# Reshaping a nanobody against a HigA antidote protein

Our target is a HigA-family addiction module antidote protein, or possibly one domain of it, from the endosymbiont GvMRE of Glomus versiforme. The site we will look at is mostly helical, a hydrophobic patch bordered by loops and charged side chains.

The target sequence: MTQAKFPPVHPGKTVWRKFFEPLNLDTEQAANALKIPPYQFQDLVDGKSKIDLEMAYRLGRYFQIEPEMFLNLQQRYDFEVWKDRQESVVKRQVKPRSEIGKRQIQP

The starting nanobody: QVQLQESGGGLVQAGGSLRLSCAASGSVSKNSLWTWYRQAPGKQREWVATMAPKGSPIYASSVEGRFTLSRDNAKNTVYLQMNSLKPEDTAVYYCNLMTKTPSYWGQGTQVTVSS

Predicted starting complex, target first:
Amino acid sequence: MTQAKFPPVHPGKTVWRKFFEPLNLDTEQAANALKIPPYQFQDLVDGKSKIDLEMAYRLGRYFQIEPEMFLNLQQRYDFEVWKDRQESVVKRQVKPRSEIGKRQIQP
Amino acid sequence: QVQLQESGGGLVQAGGSLRLSCAASGSVSKNSLWTWYRQAPGKQREWVATMAPKGSPIYASSVEGRFTLSRDNAKNTVYLQMNSLKPEDTAVYYCNLMTKTPSYWGQGTQVTVSS
Repeated sequence: MTQAKFPPVHPGKTVWRKFFEPLNLDTEQAANALKIPPYQFQDLVDGKSKIDLEMAYRLGRYFQIEPEMFLNLQQRYDFEVWKDRQESVVKRQVKPRSEIGKRQIQP
Repeated sequence: QVQLQESGGGLVQAGGSLRLSCAASGSVSKNSLWTWYRQAPGKQREWVATMAPKGSPIYASSVEGRFTLSRDNAKNTVYLQMNSLKPEDTAVYYCNLMTKTPSYWGQGTQVTVSS
């Protein structure tokens, strides 16, 4: 292997490591701060669920951060996972408009 | 118990750079988050960047790639290096230190970016 690749970090791990863990909050305390059941927060941290609109708003309210920041973490993750799996397939199937135009369609 | 003092604001031309500092007096918990916010006149306060004492920062998309948050543990100080400044970056910048309880705020430093 000439270059190491690591899977993208799930946004639930990012939220845990960047925000809750540094405040010394455990998963039960974090769930209580967000007013959700502990299993729901644990699922997010374990990468079993996504940051949806409601979760983004709860996180944004608690940390005083625009909810869009958390939605963007999820979107970046989804894009990287998809890219790792599907980019080459789509590049083979769909050509840029400029390449199609260069073949010139004759009447 | 903790007092925060921002400094380094001022007037700068678009494309320029400024470095903001936030110095804490008193004992700063290692279980804390340093955050910068900004507020332009007539607008809601906007989050800019956050870091833990031992973590890498996370940034608002509007400043990512232009701003860098760093810290000096020996001085209990965090820095916001602001490059490629734009007129829309004009605001009062506030430092915040969040702990379990309480949260501490500085008084703010004005940044004005002229076109």

Every structure and binding outcome we discuss comes from computation, with nothing measured. Numbering runs sequentially along each chain, without an antibody scheme.

At the start, the binder's CDR1 rests N31 against target L23 and N24, and L33 against target F19, P22 and L23. In CDR2, T50 meets target F19, A52 meets target P22, S56 hydrogen-bonds to target K18, and I58 lies on target F19 and M69. In CDR3, M98 covers target L23 and F63, while K100 leans on target L25 and hydrogen-bonds to the backbone of target N24.

The binder's framework takes part too. Y37, R45 and W47 engage the target's stretch from F63 to M69, and binder E64 forms a salt bridge with target R76.

Each mutant is built on the current lead and compared with it, beginning with this design.

## I58M

With I58M, predicted affinity decreases sharply. The CDR2 isoleucine lies on target F19 and M69, whereas the mutant has no reliable placement. Methionine is also hydrophobic, but longer and more flexible. We have no new contacts to explain the drop, and we keep the starting design.

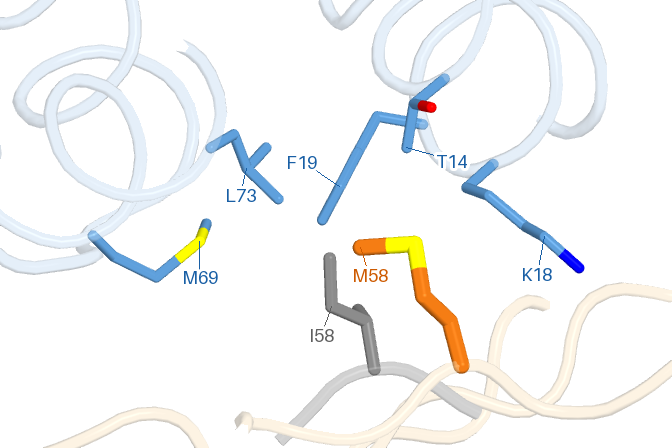
I58M near target K18, F19 and M69, with the old side chain gray, the new one orange and target residues blue. These views use one predicted model apiece and draw its polar contacts as dashes; the description keeps to bonds found in a majority of the models.

## N31S + L33P + P57H

N31S + L33P + P57H is strongly disfavored by the calculation. Binder N31 and L33 cover the region around target L23, and P57 grazes target K18, but the mutant's position is uncertain. Proline at 33 may both remove hydrophobic cover and strain CDR1, though we cannot separate the changes.

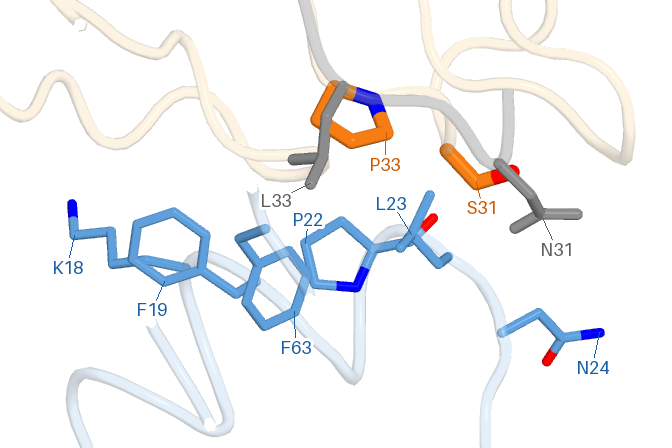
L33P and N31S, overlaid on the earlier pose, near target F19, P22, L23 and N24.

## S56T

For S56T, predicted affinity is about the same. Threonine keeps the hydroxyl, and this CDR2 position retains its backbone and side-chain hydrogen bonds to target K18. Elsewhere, binder R45 loses its hydrogen bond to target Q64. The extra methyl seems tolerated, but serine stays.

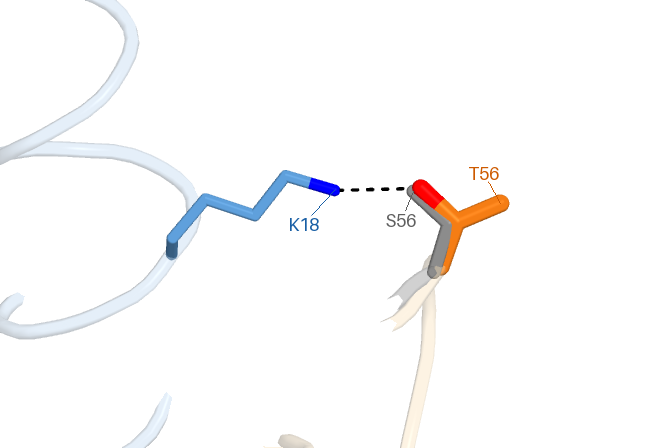
S56T beside target K18.

## T50R + K100L

By the model, T50R + K100L is far less likely to bind, and no convincing complex emerges. Arginine puts a large charged group where binder T50 touches target F19. Leucine cannot make the side-chain hydrogen bond that lysine can offer the target's N24 backbone. Either could be costly.

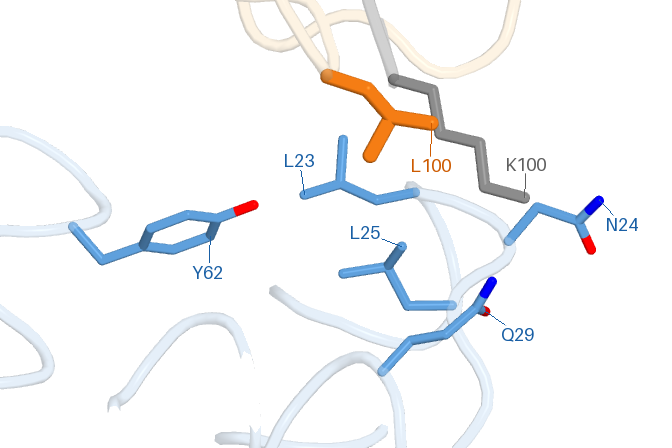
K100L near target L23, N24 and L25.

## S32D + I58L

S32D + I58L is far inferior by the score. Binder S32 only brushes target P22 and L23, and I58 contacts target F19 and M69; the mutant cannot be placed reliably. A charge beside nonpolar surface may be unwelcome, or the shifted branch at 58 may fit poorly.

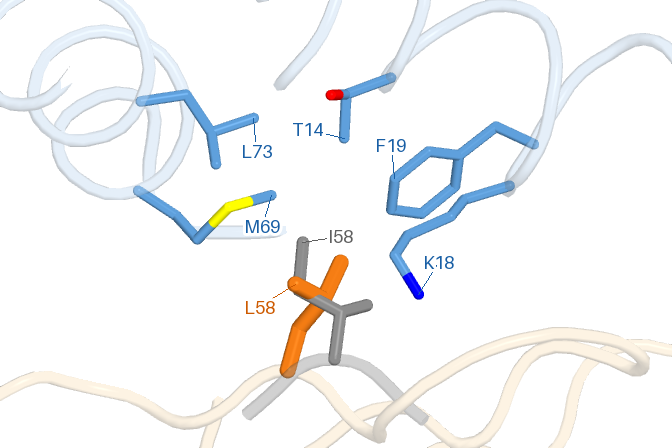
I58L near target F19, M69 and L73.

## S32V

With S32V, predicted affinity increases, and this becomes the current lead. Like the serine before it, this CDR1 valine only skims target P22 and L23, so the contacts do not explain the gain. Perhaps a branched hydrophobic side chain steadies the loop.

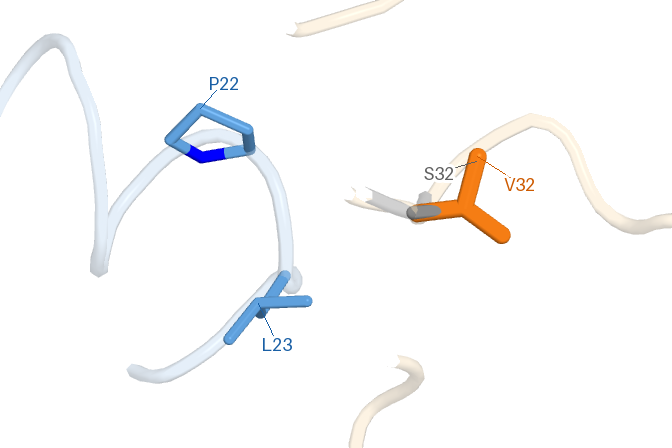
S32V beside target P22 and L23.

## N31S + G55V + I58M

N31S + G55V + I58M is favored by the calculation, and we carry all three changes forward. Binder S31 keeps target L23 but gives up N24. V55 rests against target K18, where glycine had no lasting contact. In the preceding lead, I58 contacts target F19 alone; M58 spreads across target K18, F19, M69 and L73. Binder L33 also reaches target F63.

Broader hydrophobic cover is a plausible reason, though no single change can take the credit. Remember that I58M alone is strongly disfavored in the starting design, so its effect appears to depend on the other residues present.

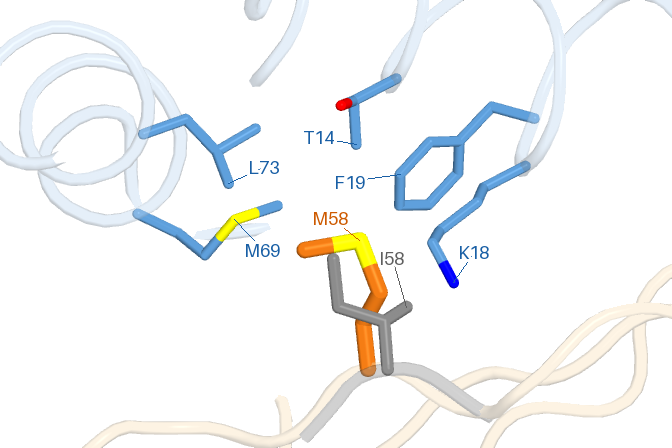
I58M among target T14, K18, F19, M69 and L73.

## S31E + L33H + P57L

For S31E + L33H + P57L, predicted affinity is much lower. The current lead has S31 on target L23, L33 on the hydrophobic patch and P57 grazing target K18, while the mutant finds no dependable arrangement. A polar ring may suit that patch badly, but the other changes could contribute.

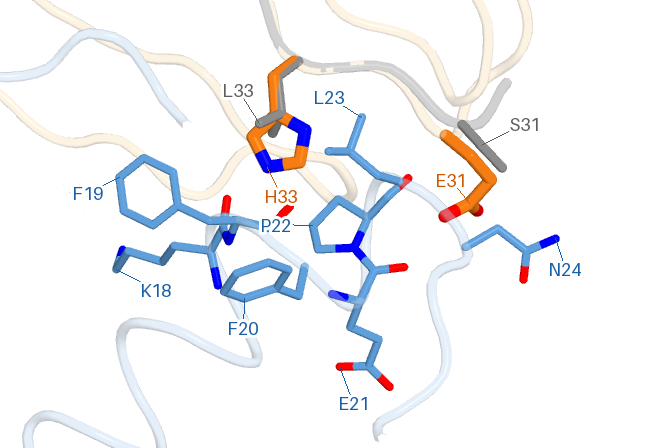
L33H and S31E, overlaid on the earlier pose, near target F19, P22, L23 and N24.

## M58V + K100S

M58V + K100S is inferior by the score. Binder V58 keeps target K18 but loses F19, M69 and L73. S100 loses the hydrogen bond to the target's N24 backbone and only brushes target L23 and L25. Both side chains are shorter, so lost reach is a reasonable explanation.

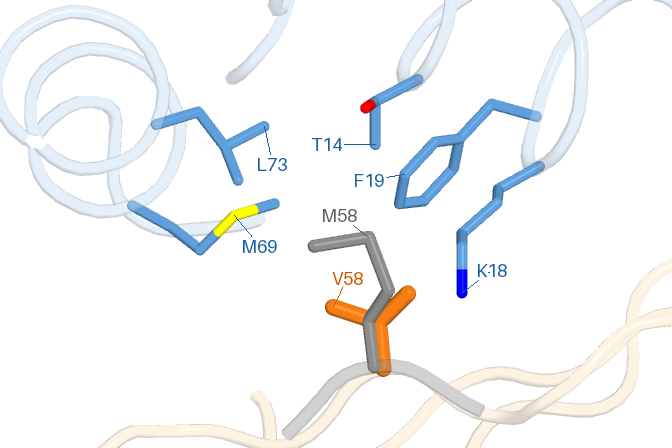
M58V near target K18, F19, M69 and L73.

## S31W + L33I + T50V

With S31W + L33I + T50V, predicted affinity decreases steeply. Binder W31 adds target N24 to its L23 contact, and V50 still meets target F19. I33 keeps target F19, P22 and L23 but loses F63. The hydrogen bonds from binder R45 to target Q64 and from binder K100 to the target's N24 backbone also disappear. Those more distant losses suggest that the whole interface sits differently.

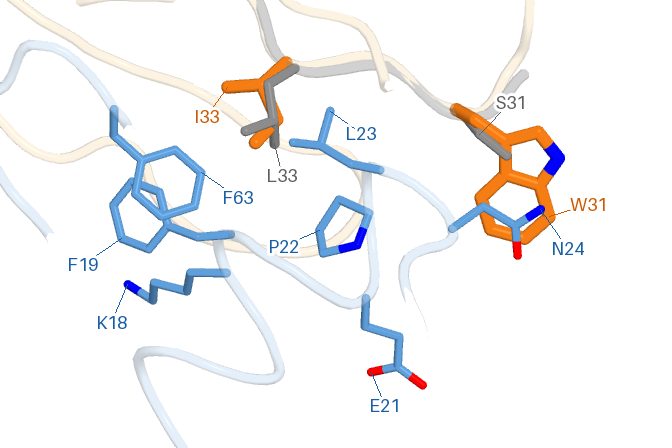
L33I and S31W near target F19, P22, L23, N24 and F63.

## L33F

The model finds L33F much less likely to bind, and here we have a change on its own. The CDR1 leucine nestles among target F19, P22, L23 and F63; with phenylalanine, there is no trustworthy placement. Both are hydrophobic, so we can infer that this position depends on size and shape.

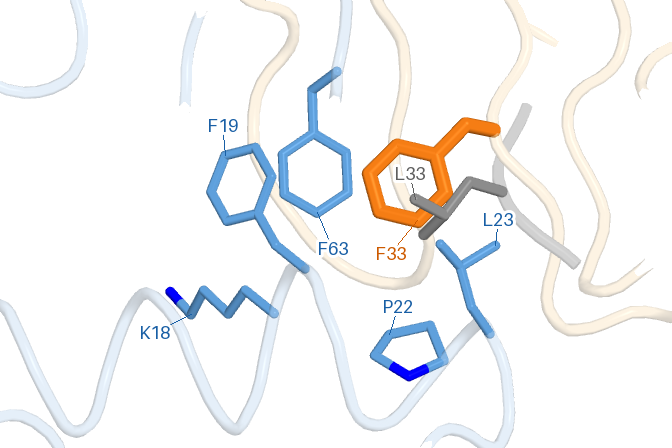
L33F among target F19, P22, L23 and F63.

## V55K + T99M

V55K + T99M is disfavored by the calculation. Binder V55 leans on target K18, whereas K55 merely grazes target R17 and E21. Position 99, in CDR3, only skims target L23 either way. Binder L33 also loses target P22, and R45 its hydrogen bond to target Q64. A positive charge beside the target's R17 and K18 may be part of the trouble.

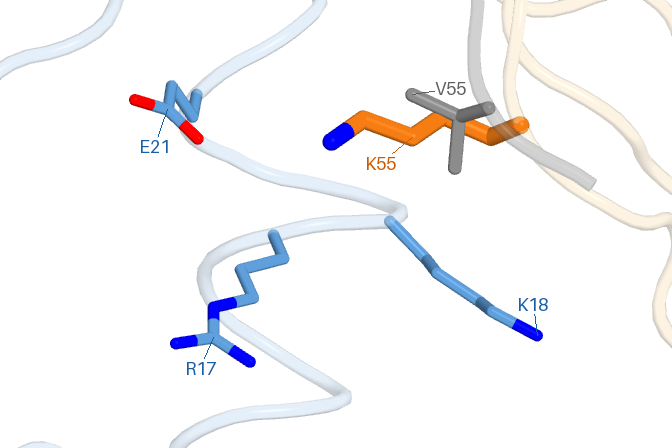
V55K near target R17, K18 and E21.

## S31N + M58L + M98R

Predicted affinity for S31N + M58L + M98R is lower. Binder N31 regains target N24, while L58 keeps target K18, F19 and M69 but falls short of L73. R98 holds target F63 and trades L23 for contact with target Y62, including a hydrogen bond to its backbone. The new polar contacts apparently fail to repay the lost hydrophobic ones.

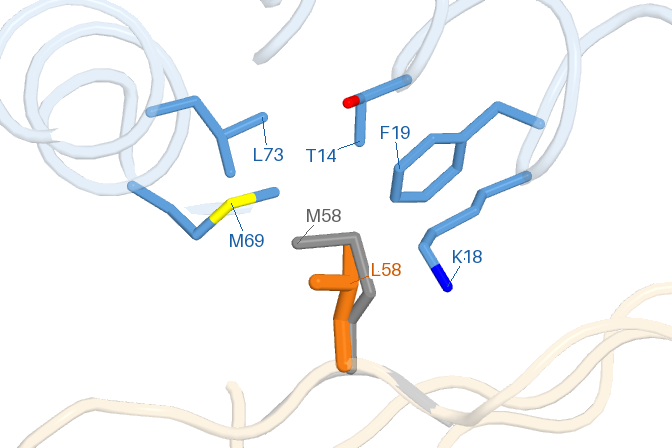
M58L near target K18, F19, M69 and L73.

## L33I + S56G

L33I + S56G scores as far inferior, with no well-defined complex. Isoleucine moves the branch of the side chain that fits among target F19, P22, L23 and F63. Glycine removes the hydroxyl that bonds to target K18 and may loosen CDR2. We cannot divide the cost between them.

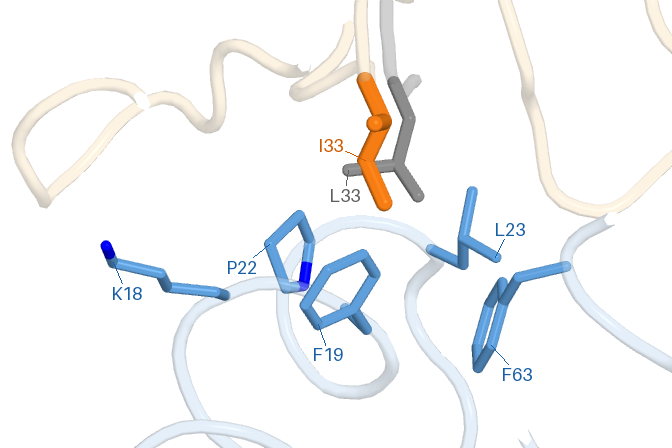
L33I among target F19, P22, L23 and F63.

## L33H + A52N + S56N

With L33H + A52N + S56N, binding is far less likely, by the model. In the current lead, L33 and A52 both meet target P22, and S56 bonds to target K18; the mutant's placement is unresolved. Larger, polar groups at 33 and 52 may crowd a nonpolar surface.

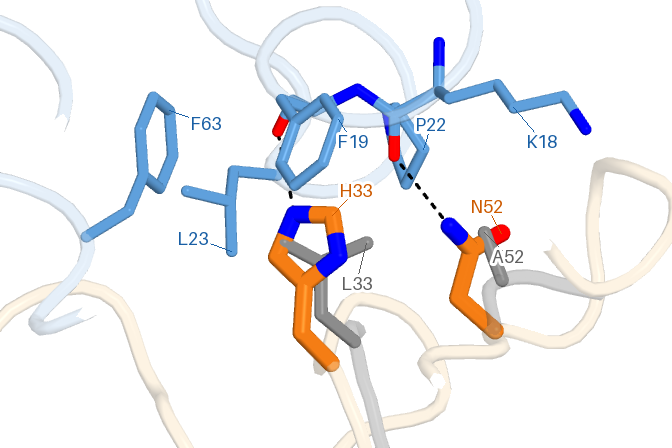
L33H and A52N near target K18, F19, P22 and L23.

## V32S + L33Y

The calculation strongly disfavors V32S + L33Y and gives no reliable complex. Serine undoes the earlier favorable change beside target P22 and L23. Tyrosine, like phenylalanine, replaces the binder's leucine with a ring that probably fits the hydrophobic patch poorly.

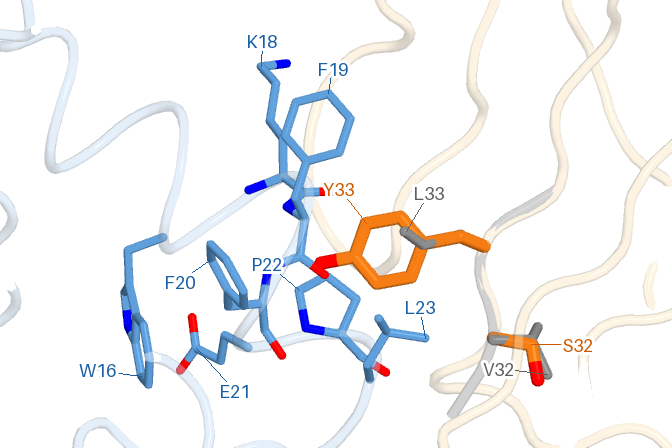
L33Y and V32S, overlaid on the earlier pose, near target F19, P22 and L23.

## S31E + S56R

For S31E + S56R, predicted affinity decreases. Binder E31 keeps target L23 and gains a hydrogen bond to target N24. R56 retains the backbone hydrogen bond to target K18 but loses the one serine's hydroxyl makes. That loss, along with a positive charge beside lysine, may outweigh the new bond.

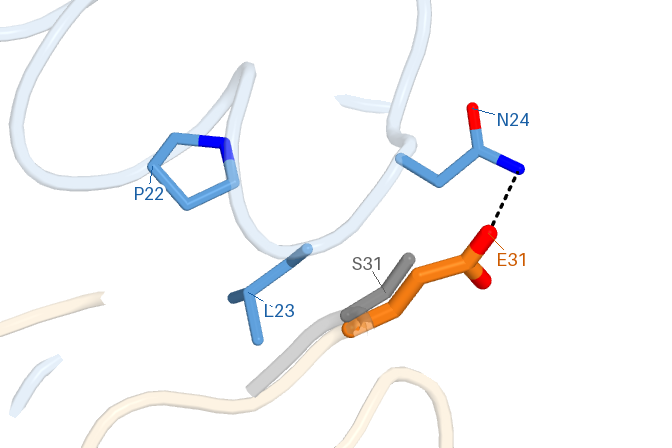
S31E near target P22, L23 and N24.

## L33R + S56R + M58I

L33R + S56R + M58I has much lower predicted affinity, and the mutant cannot be positioned with confidence. It brings charge to the target's hydrophobic patch, removes the hydroxyl facing target K18, and shortens the side chain that reaches target L73. Any of these could matter.

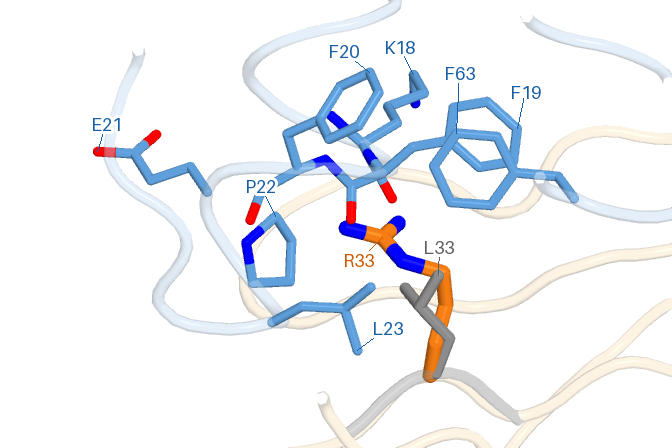
L33R, overlaid on the earlier pose, near target F19, P22, L23 and F63.

## V55T + P102A

V55T + P102A is superior by the score and becomes the current lead. Where binder V55 rests on target K18, T55 lightly brushes target R17, K18 and P22. Position 102, in CDR3, has no persistent target contact before or after. The contacts do not explain the gain; a small polar residue may suit this charged edge, or losing proline may relax CDR3.

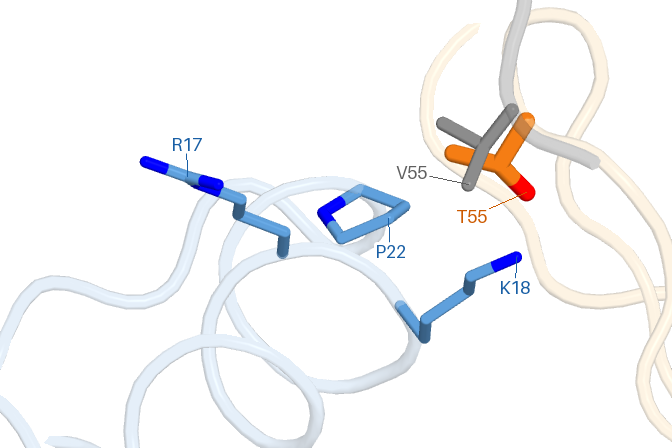
V55T near target R17, K18 and P22.

## What this target wants from a binder

Our best design overall is the starting nanobody with N31S + S32V + G55T + I58M + P102A. Its predicted affinity is far higher than at the start, and its interface is modelled with confidence.

The final sequence: QVQLQESGGGLVQAGGSLRLSCAASGSVSKSVLWTWYRQAPGKQREWVATMAPKTSPMYASSVEGRFTLSRDNAKNTVYLQMNSLKPEDTAVYYCNLMTKTASYWGQGTQVTVSS

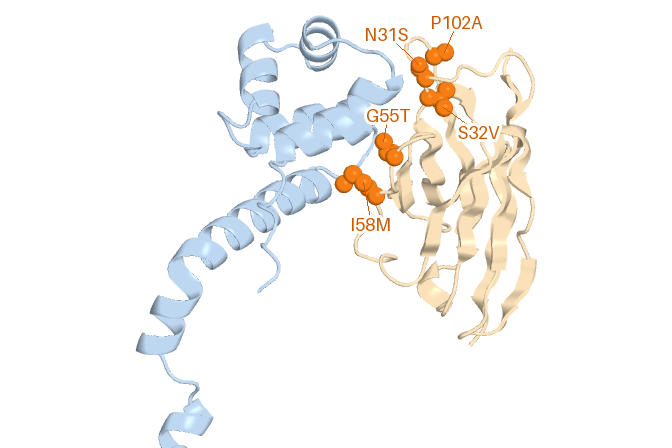
The whole final complex, target pale blue and binder pale orange, with side chains that differ from the start as orange spheres.

The predictions favor a close hydrophobic fit around the target's F19, P22, L23 and F63. Keep leucine at binder position 33: every mutant replacing it is strongly disfavored, although only phenylalanine is tested alone. Around it, the favored designs retain small T50 and A52 and hydrophobic M98, with valine at 32 in support. Methionine at binder position 58 spans target T14, K18, F19, M69 and L73, but is favored only alongside the changes at 31, 32 and 55.

At the rim, the predictions favor a small hydroxyl side chain at binder position 56 for target K18, lysine at 100 for the target's N24 backbone, and small, uncharged residues at 31 and 55. The framework contacts are never directly changed, but they persist: binder Y37 hydrogen-bonds to the backbone of target F63 and Q64, R45 to target Q64, and W47 to target E66 while covering target I65 and M69. Binder E64 still pairs with target R76.

The calculations suggest avoiding rings or charges at binder position 33, positive charge near the target's R17 and K18, and new polar contacts bought at the expense of hydrophobic cover.